The surface this nanobody covers is a patch of helices and loops, where leucines, isoleucines and a valine lie among acidic and other polar side chains. It belongs to a histidine kinase from Methanobacteriales, and the sequence shown may be a single domain of that protein.

Target sequence: MLVKEIMNKNIYSIDSSQTIHEALHEMYNHGVERLFIFDKKENPIGVISYKDILLLVGSDETMLDINIVKVSDIMTENVNTIDANDSIQDASNLMLRAEISGLLVTEHEKNVGVITKTDICRIVSISTIIPK

Starting nanobody: QVQLVESGGGLVQVGGSLRLSCVVSGSVTGILLEGWYRQAPGKRREMVADILRGGRANYAGSVKGRFTISRDNAKKTSYLQMNNVKPEDTGVYYCRLIASGPYWGQGTQVTVSS

Predicted starting complex, target first:
């Protein structure tokens, strides 16, 4: 089973100059756990997740203001990608090795979707035969 | 395992300088924040300085202009340069790391003598 067969084609993004409060709003409004950051040429330059924000503001000893801290202050600049024609096993293994829950999907040097651990779990849950 | 190893603490005279180091050992990914906290006897632990993944540094008002946080990503090391130290800077200094969760060092004593 190929990544492109189960991926979400909607890629949600945010500008790196926006606040992490605005990032949380975008995640909440779209029901997603991460946003991608792209340059003007649509190259992926970052990713930010609600877990990143939770880890920063959830500590009793951290006094960060989510209305001041920018996406660029905390985004991960190493964006993990997978090819749309790769297997869902390859995507699963990459997410496990990198300890991340979602990947940007590319095809022919274009961003074409997102695949998540939830997408993989959905396929397993509706399958009559569990994939090897 | 991830471990934070602090060094550079000790006795320093008022107006003097001291440099603290914190080396991250082990494999860690996704570092969001590296920082320094301190605790004086009978007081709560307080933030001194931190630096976010993107390079933005933040300082407590009591140390701004006197202390500088920096990092060397190649050495997995953060530094706290303490200049013009005052008696109120006395305390145990803790290195902190936020990644997949929070990590703390064991602390290093800084004592400012008059």
């Amino acid at each position: 089973m190929l990544v492109k067969e189960i991926m979400n084609k909607n890629i949600y993004s945010i500008d790196s100059s926006q606040t992490i409060h605005e990032a949380l709003h975008e995640m909440y409004n779209h029901g997603v756990e991460r946003l991608f950051i792209f340059d003007k040429k649509e190259n992926p330059i970052g990713v930010i997740s609600y877990k990143d924000i939770l880890l920063l503001v959830g500590s009793d000893e951290t006094m960060l203001d989510i209305n001041i801290v920018k996406v660029s202050d905390i985004m991960t600049e190493n964006v993990n990608t997978i090819d749309a024609n790769d297997s869902i096993q390859d995507a699963s293994n990459l997410m496990l090795r990198a300890e991340i829950s979602g990947l940007l999907v590319t095809e022919h040097e274009k961003n074409v979707g997102v695949i998540t651990k939830t997408d993989i779990c959905r396929i397993v849950s509706i399958s009559t035969i569990i994939p090897k | 395992q991830v471990q934070l190893v602090e060094s550079g603490g000790g006795l320093v005279q008022v107006g003097g300088s001291l440099r603290l180091s914190c080396v991250v050992s082990g494999s860690v990914t996704g570092i969001l924040l590296e920082g320094w906290y301190r605790q004086a006897p009978g007081k709560r632990r307080e933030m001194v300085a931190d630096i976010l993944r993107g390079g933005r540094a933040n300082y407590a008002g009591s140390v701004k202009g006197r202390f500088t946080i920096s990092r060397d990503n190649a050495k997995k090391t953060s530094y706290l340069q303490m200049n013009n130290v005052k008696p109120e800077d006395t305390g145990v200094y803790y290195c902190r790391l936020i990644a997949s969760g929070p990590y703390w060092g064991q602390g290093t004593q800084v004592t400012v003598s008059s």

The structures here are computed, not measured, so every effect on binding is a prediction. Residues are numbered sequentially along each chain, without an antibody numbering scheme. All mutations are in the nanobody, and each variant is built on and compared with the current lead, the best design so far.

What does alanine 99 to lysine do in CDR3? Predicted binding is essentially unchanged, and the starting design stays. Both side chains only graze the target's Leu55, so the added charge apparently finds no partner.

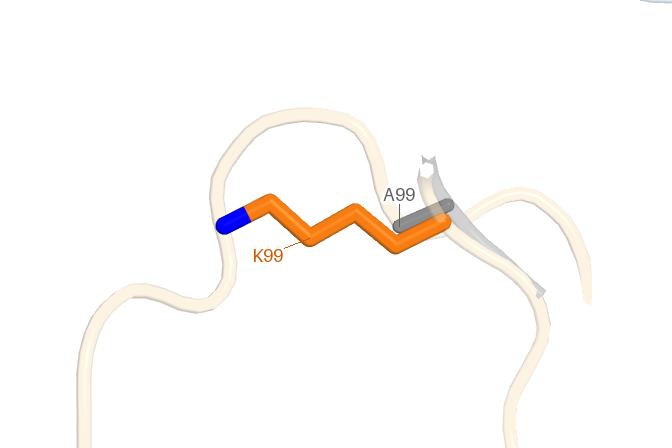
Alanine 99 to lysine, with the old side chain gray and the new one orange; target residues, blue in close-ups, are too distant to appear here. Each close-up shows one of several predicted models, with close polar atoms joined by dashes; the text goes by what most predictions agree on, which may be fewer bonds.

How do alanine 57 to leucine and asparagine 58 to phenylalanine fare in CDR2? They bring a large predicted gain, and both enter the current lead. Where Asn58 skimmed the target's Leu64, Phe58 rests against Leu64 and Ile68, while position 57 has no lasting contact in either form. Covering hydrophobic surface plausibly outweighs a lost hydrogen bond from nanobody Tyr37 to the target's Glu61 backbone, though neither mutation is tested alone.

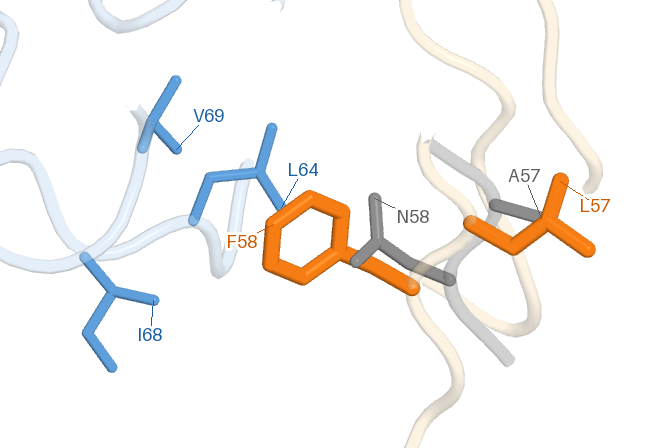
Alanine 57 to leucine and asparagine 58 to phenylalanine, with target Leu64, Ile68 and Val69.

What follows from leucine 32 to proline in CDR1 and isoleucine 98 to glutamate in CDR3? The predicted loss is large. Leu32 lay against the target's Asp52, Leu55, Leu56 and Ile74, and Ile98 against its Leu55. The variant cannot be placed reliably; proline may distort the loop, and glutamate may be ill suited to a hydrophobic neighbor.

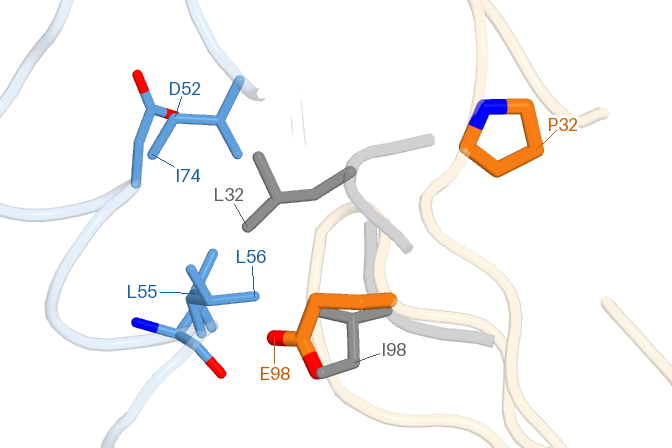
Leucine 32 to proline and isoleucine 98 to glutamate, overlaid on the earlier design's pose beside target Asp52, Leu55, Leu56 and Ile74.

What about phenylalanine 58 to leucine with isoleucine 98 to leucine? This is a predicted loss. Leu98 reaches the target's Leu56 as well as Leu55, but Leu58 leaves the target's Ile68 and hardly meets Leu64. Framework contacts also shift from target Glu61 toward Thr62, and nanobody Arg45 loses its salt bridge, so several changes could contribute.

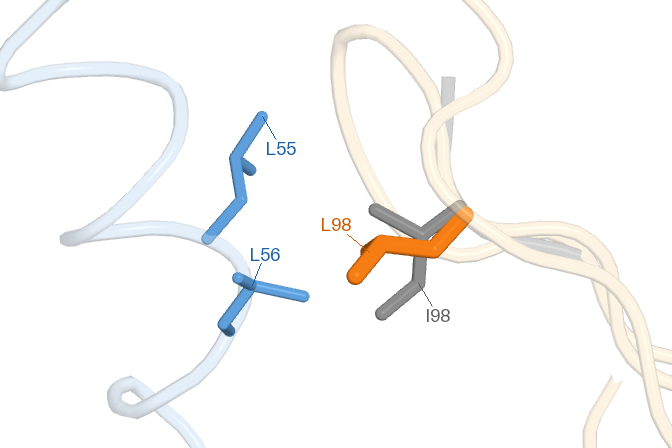
Isoleucine 98 to leucine, with target Leu55 and Leu56.

How does arginine 53 to tyrosine perform in CDR2? It causes a large predicted loss. Arg53 paired backbone to backbone with the target's Asp73, leaned on Ile74, and hydrogen bonded to the Ile74 backbone and Thr76. No dependable arrangement emerges with tyrosine, which probably cannot reproduce arginine's flexible reach and multiple hydrogen bond donors.

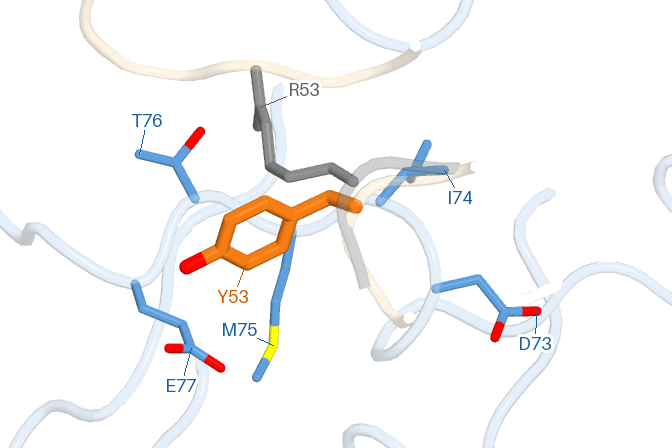
Arginine 53 to tyrosine, beside target Asp73 through Glu77.

What happens with arginine 56 to leucine and phenylalanine 58 to leucine, both in CDR2? A large loss is predicted. Nanobody Leu56 still touches the target's Asp73 but cannot form arginine's salt bridge to it, or the hydrogen bond to the target's Ile68 backbone. Leu58 again gives up the ring's hydrophobic contacts, so either mutation could be costly.

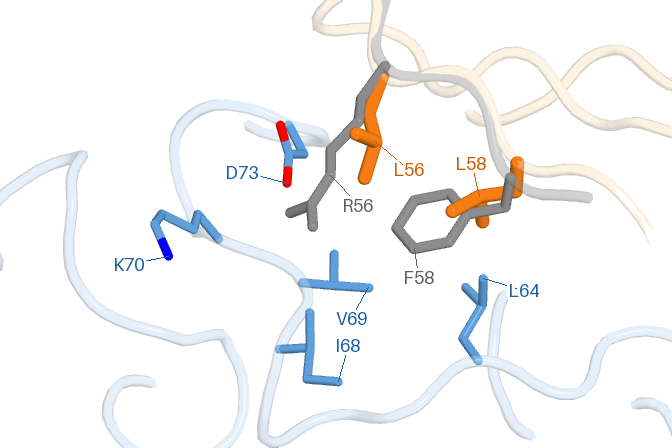
Arginine 56 to leucine and phenylalanine 58 to leucine, near target Leu64, Ile68 and Asp73.

Where do arginine 53 to proline and alanine 99 to serine take the design? They give a predicted loss. Pro53 keeps contact with the target's Ile74 but makes none of arginine's hydrogen bonds, and the salt bridge from nanobody Arg45 to target Glu61 disappears. Ser99 remains peripheral, making position 53 the likelier cause.

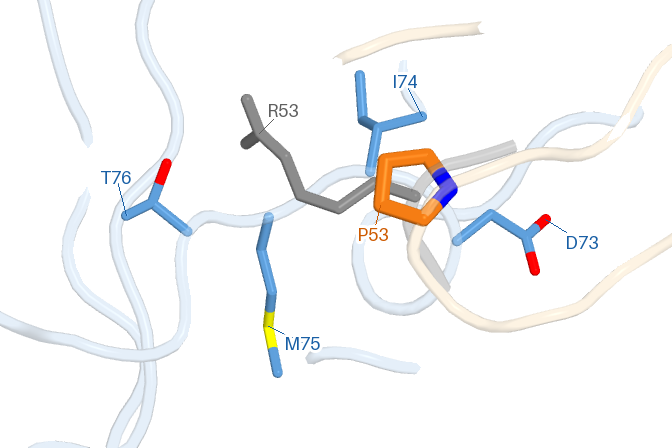
Arginine 53 to proline, with target Asp73 through Thr76.

What is the effect of leucine 33 to tyrosine in CDR1 with arginine 56 to phenylalanine? The pair produces a large predicted loss. Leu33 sat against the target's Leu56, while Arg56 held the target's Asp73 and Ile68 backbone. The variant's placement is uncertain, but phenylalanine can supply neither polar bond, which may account for the result.

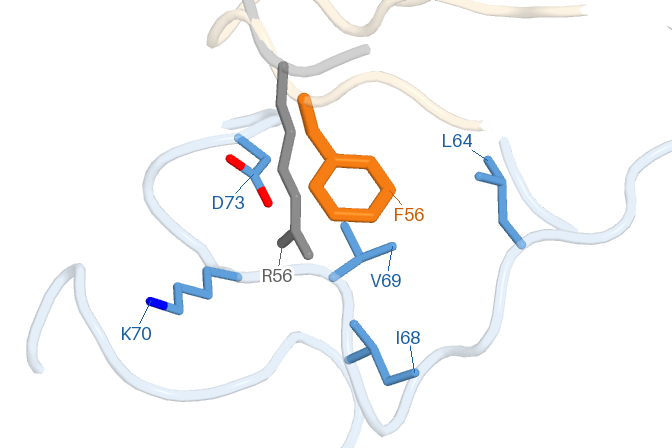
Arginine 56 to phenylalanine, with target Leu64, Ile68, Val69, Lys70 and Asp73.

What comes of leucine 52 to tyrosine in CDR2, together with alanine 99 to phenylalanine? The result is a predicted loss. Tyr52 retains the target's Leu64, Val69, Asp73 and Ile74 and adds Leu56, while Phe99 only brushes Leu55. At target Glu61, nanobody Tyr37 regains its hydrogen bond and Arg45 loses its salt bridge. These mixed changes do not clearly explain the outcome.

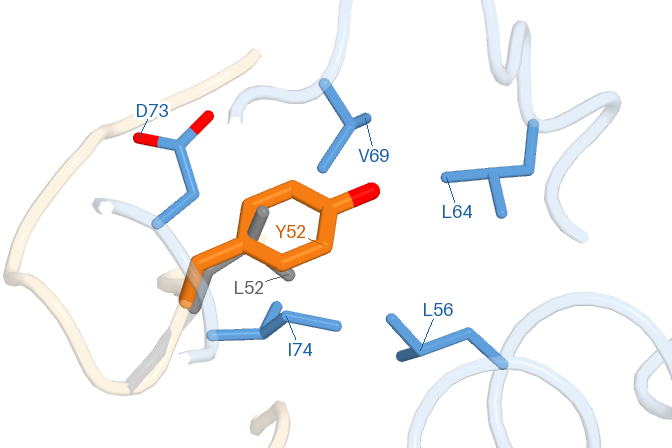
Leucine 52 to tyrosine, among target Leu56, Leu64, Val69, Asp73 and Ile74.

And arginine 53 to phenylalanine? The predicted loss is large, and the variant has no trustworthy placement. A likely reason is that the ring cannot replace arginine's hydrogen bonds to the target's Ile74 backbone and Thr76.

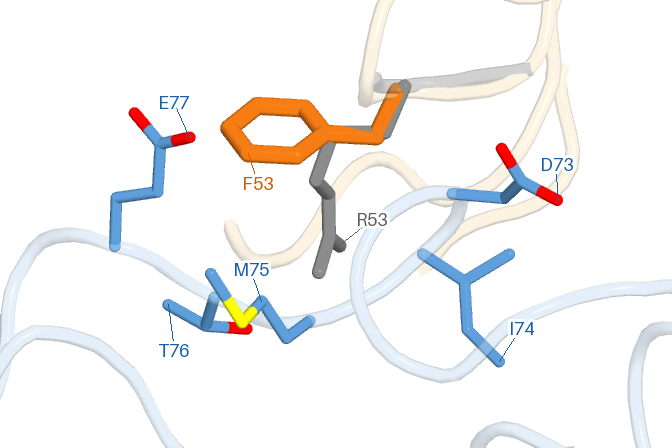
Arginine 53 to phenylalanine, beside target Asp73 through Glu77.

How do glycine 54 to serine in CDR2 and serine 100 to tryptophan in CDR3 turn out? They bring a large predicted loss. Gly54 shared a backbone hydrogen bond with target Asp73, whereas Ser100 only skimmed target Lys51 and Leu55. The new complex cannot be modeled reliably; position 54 may lack room for a side chain, though tryptophan's bulk could also matter.

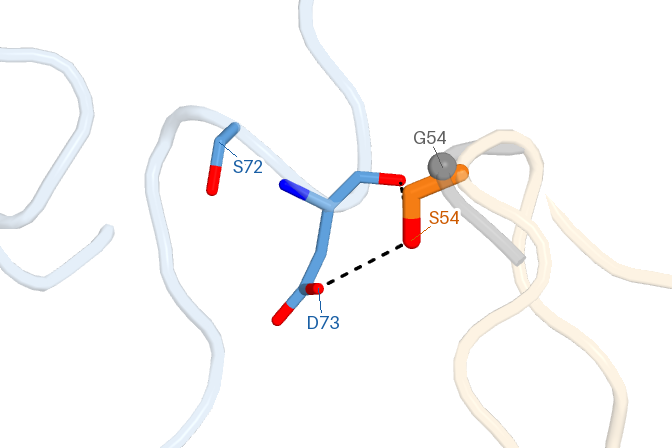
Glycine 54 to serine, with target Ser72 and Asp73.

What do alanine 99 to serine and glycine 101 to glutamate do in CDR3? They yield a predicted gain, and both join the current lead. Each position merely grazes the target's Leu55 before and after, so the contacts leave this gain unexplained.

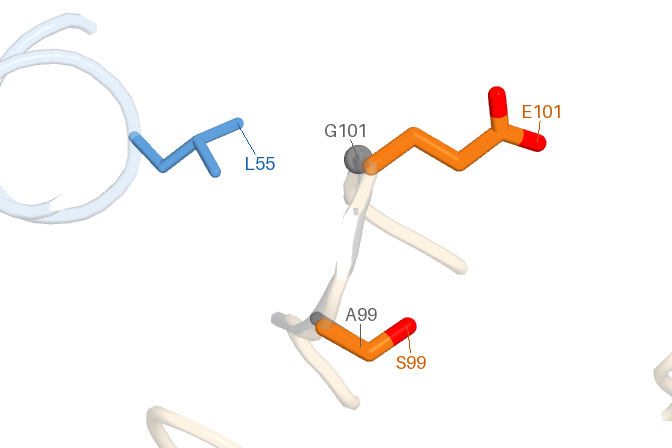
Alanine 99 to serine and glycine 101 to glutamate, near target Leu55.

How does arginine 56 to phenylalanine fare alone? A large loss is predicted. The ring rests on target Asp73, but the salt bridge and the hydrogen bond to the target's Ile68 backbone are gone. This suggests that the position needs arginine's polar tip, beyond simple contact.

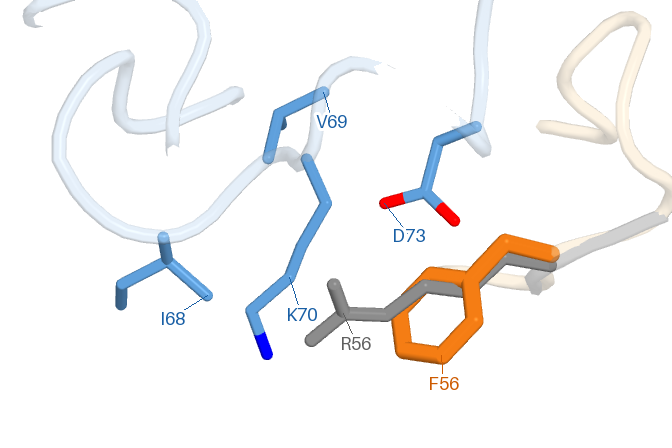
Arginine 56 to phenylalanine, with target Ile68, Val69, Lys70 and Asp73.

What does arginine 53 to tyrosine do on this lead? It again gives a large predicted loss. Tyr53 bonds backbone to backbone with target Asp73 and touches Glu77, but abandons Ile74 and Thr76. Elsewhere, nanobody Phe58 picks up target Ile68 and Leu32 leaves target Leu56. The new contacts apparently cannot compensate.

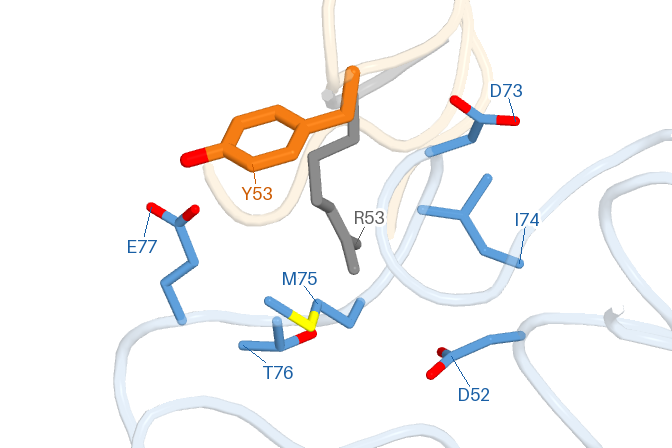
Arginine 53 to tyrosine, with target Asp52 and Asp73 through Glu77.

What about arginine 53 to isoleucine with serine 100 to threonine? The outcome is a large predicted loss. Ile53 stays against target Ile74 without hydrogen bonding to it or to Thr76, which is the probable cost, since Thr100 remains peripheral. Nanobody Leu32 and Leu52 also shed hydrophobic contacts.

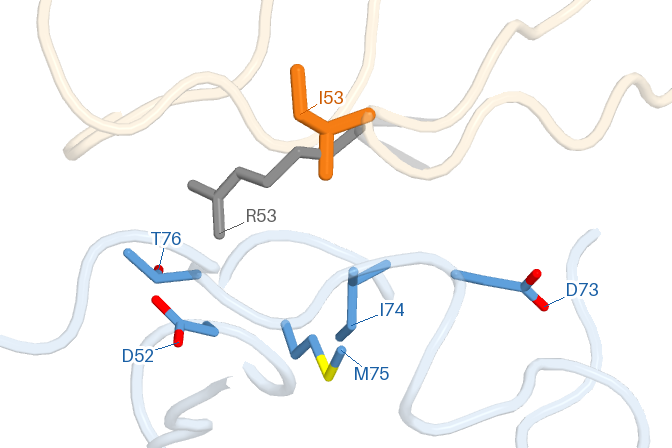
Arginine 53 to isoleucine, with target Asp52 and Asp73 through Thr76.

What results from leucine 33 to tyrosine and serine 100 to glycine? A loss is predicted. Tyr33 keeps target Leu56 and adds Leu64, nanobody Phe58 gains target Ile68, and position 100 stays at the rim. The contacts offer no explanation, showing that more of them need not improve the prediction.

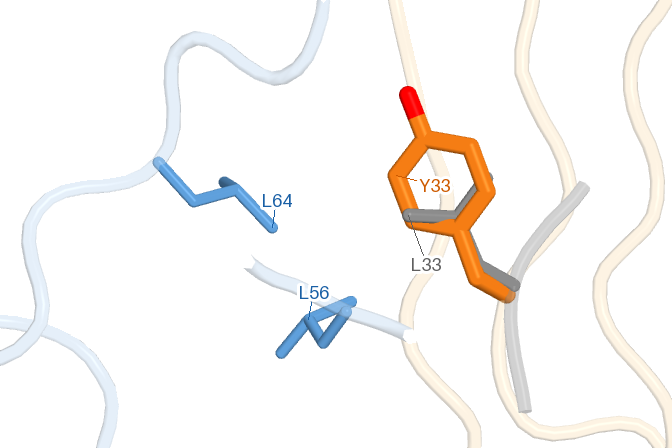
Leucine 33 to tyrosine, with target Leu56 and Leu64.

How does arginine 96 to histidine perform in CDR3? It brings a predicted gain and enters the current lead. A hydrogen bond to target Ser59 gives way to packing against Thr62, which nanobody Tyr37 and Trp104 now also meet. Tyr37 leaves target Glu61, and Phe58 trades target Leu64 for Ile68. The compact ring may let the target's loop settle against the framework.

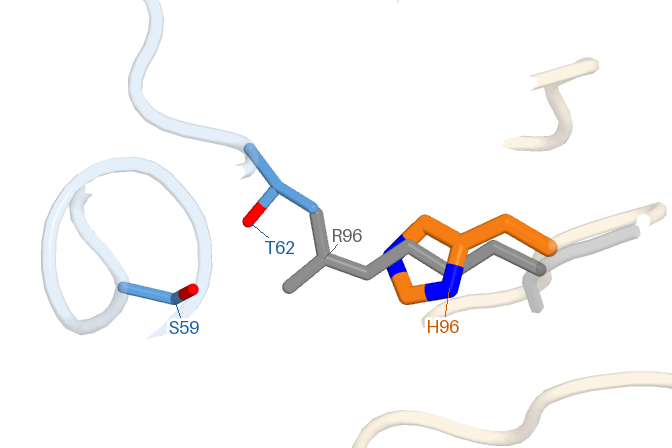
Arginine 96 to histidine, with target Ser59 and Thr62.

What follows from phenylalanine 58 to asparagine and serine 100 to asparagine? They cause a large predicted loss. Asn100 adds hydrogen bonds to target Lys51 and Glu99, but Asn58 surrenders the ring's hold on target Ile68 and Val69. Nanobody Arg56, His96 and Trp104 also lose contacts. With Leu57 still present, this points to Phe58 as important, without isolating it.

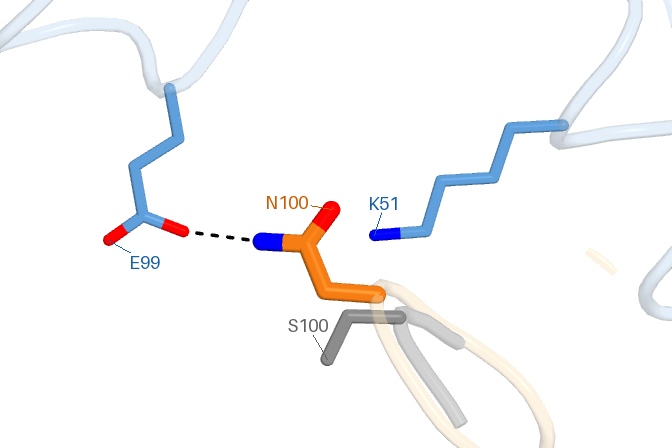
Serine 100 to asparagine, with target Lys51 and Glu99.

The best design overall carries Leu57, Phe58, His96, Ser99 and Glu101. It shows a large predicted gain over the start, with a confidently modeled interface.

Final nanobody: QVQLVESGGGLVQVGGSLRLSCVVSGSVTGILLEGWYRQAPGKRREMVADILRGGRLFYAGSVKGRFTISRDNAKKTSYLQMNNVKPEDTGVYYCHLISSEPYWGQGTQVTVSS

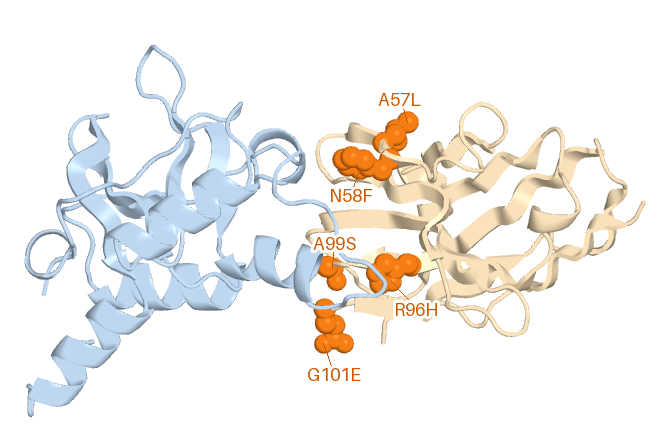
The final complex, with the target pale blue, the nanobody pale orange and the side chains changed from the start as orange spheres.

The predictions favor a binder anchored through CDR2: Arg53 hydrogen bonding to the target's Ile74 backbone and Thr76, Arg56 pairing with target Asp73, and probably glycine at 54. Beside these, they prefer phenylalanine at 58 over target Ile68 and Val69, and histidine at 96 against target Thr62. Nanobody Leu32, Leu33, Leu52 and Ile98 cover the hydrophobic patch with aliphatic side chains, while framework Arg45 pairs with target Glu61. Ser99 and Glu101 help as a pair, for unclear reasons. The predictions argue against replacing either CDR2 arginine with a hydrophobic or aromatic residue. Less directly, because the mutations come in pairs, they also discourage a smaller side chain at 58, tyrosine at 33 or 52, and proline at 32 with a charge at 98.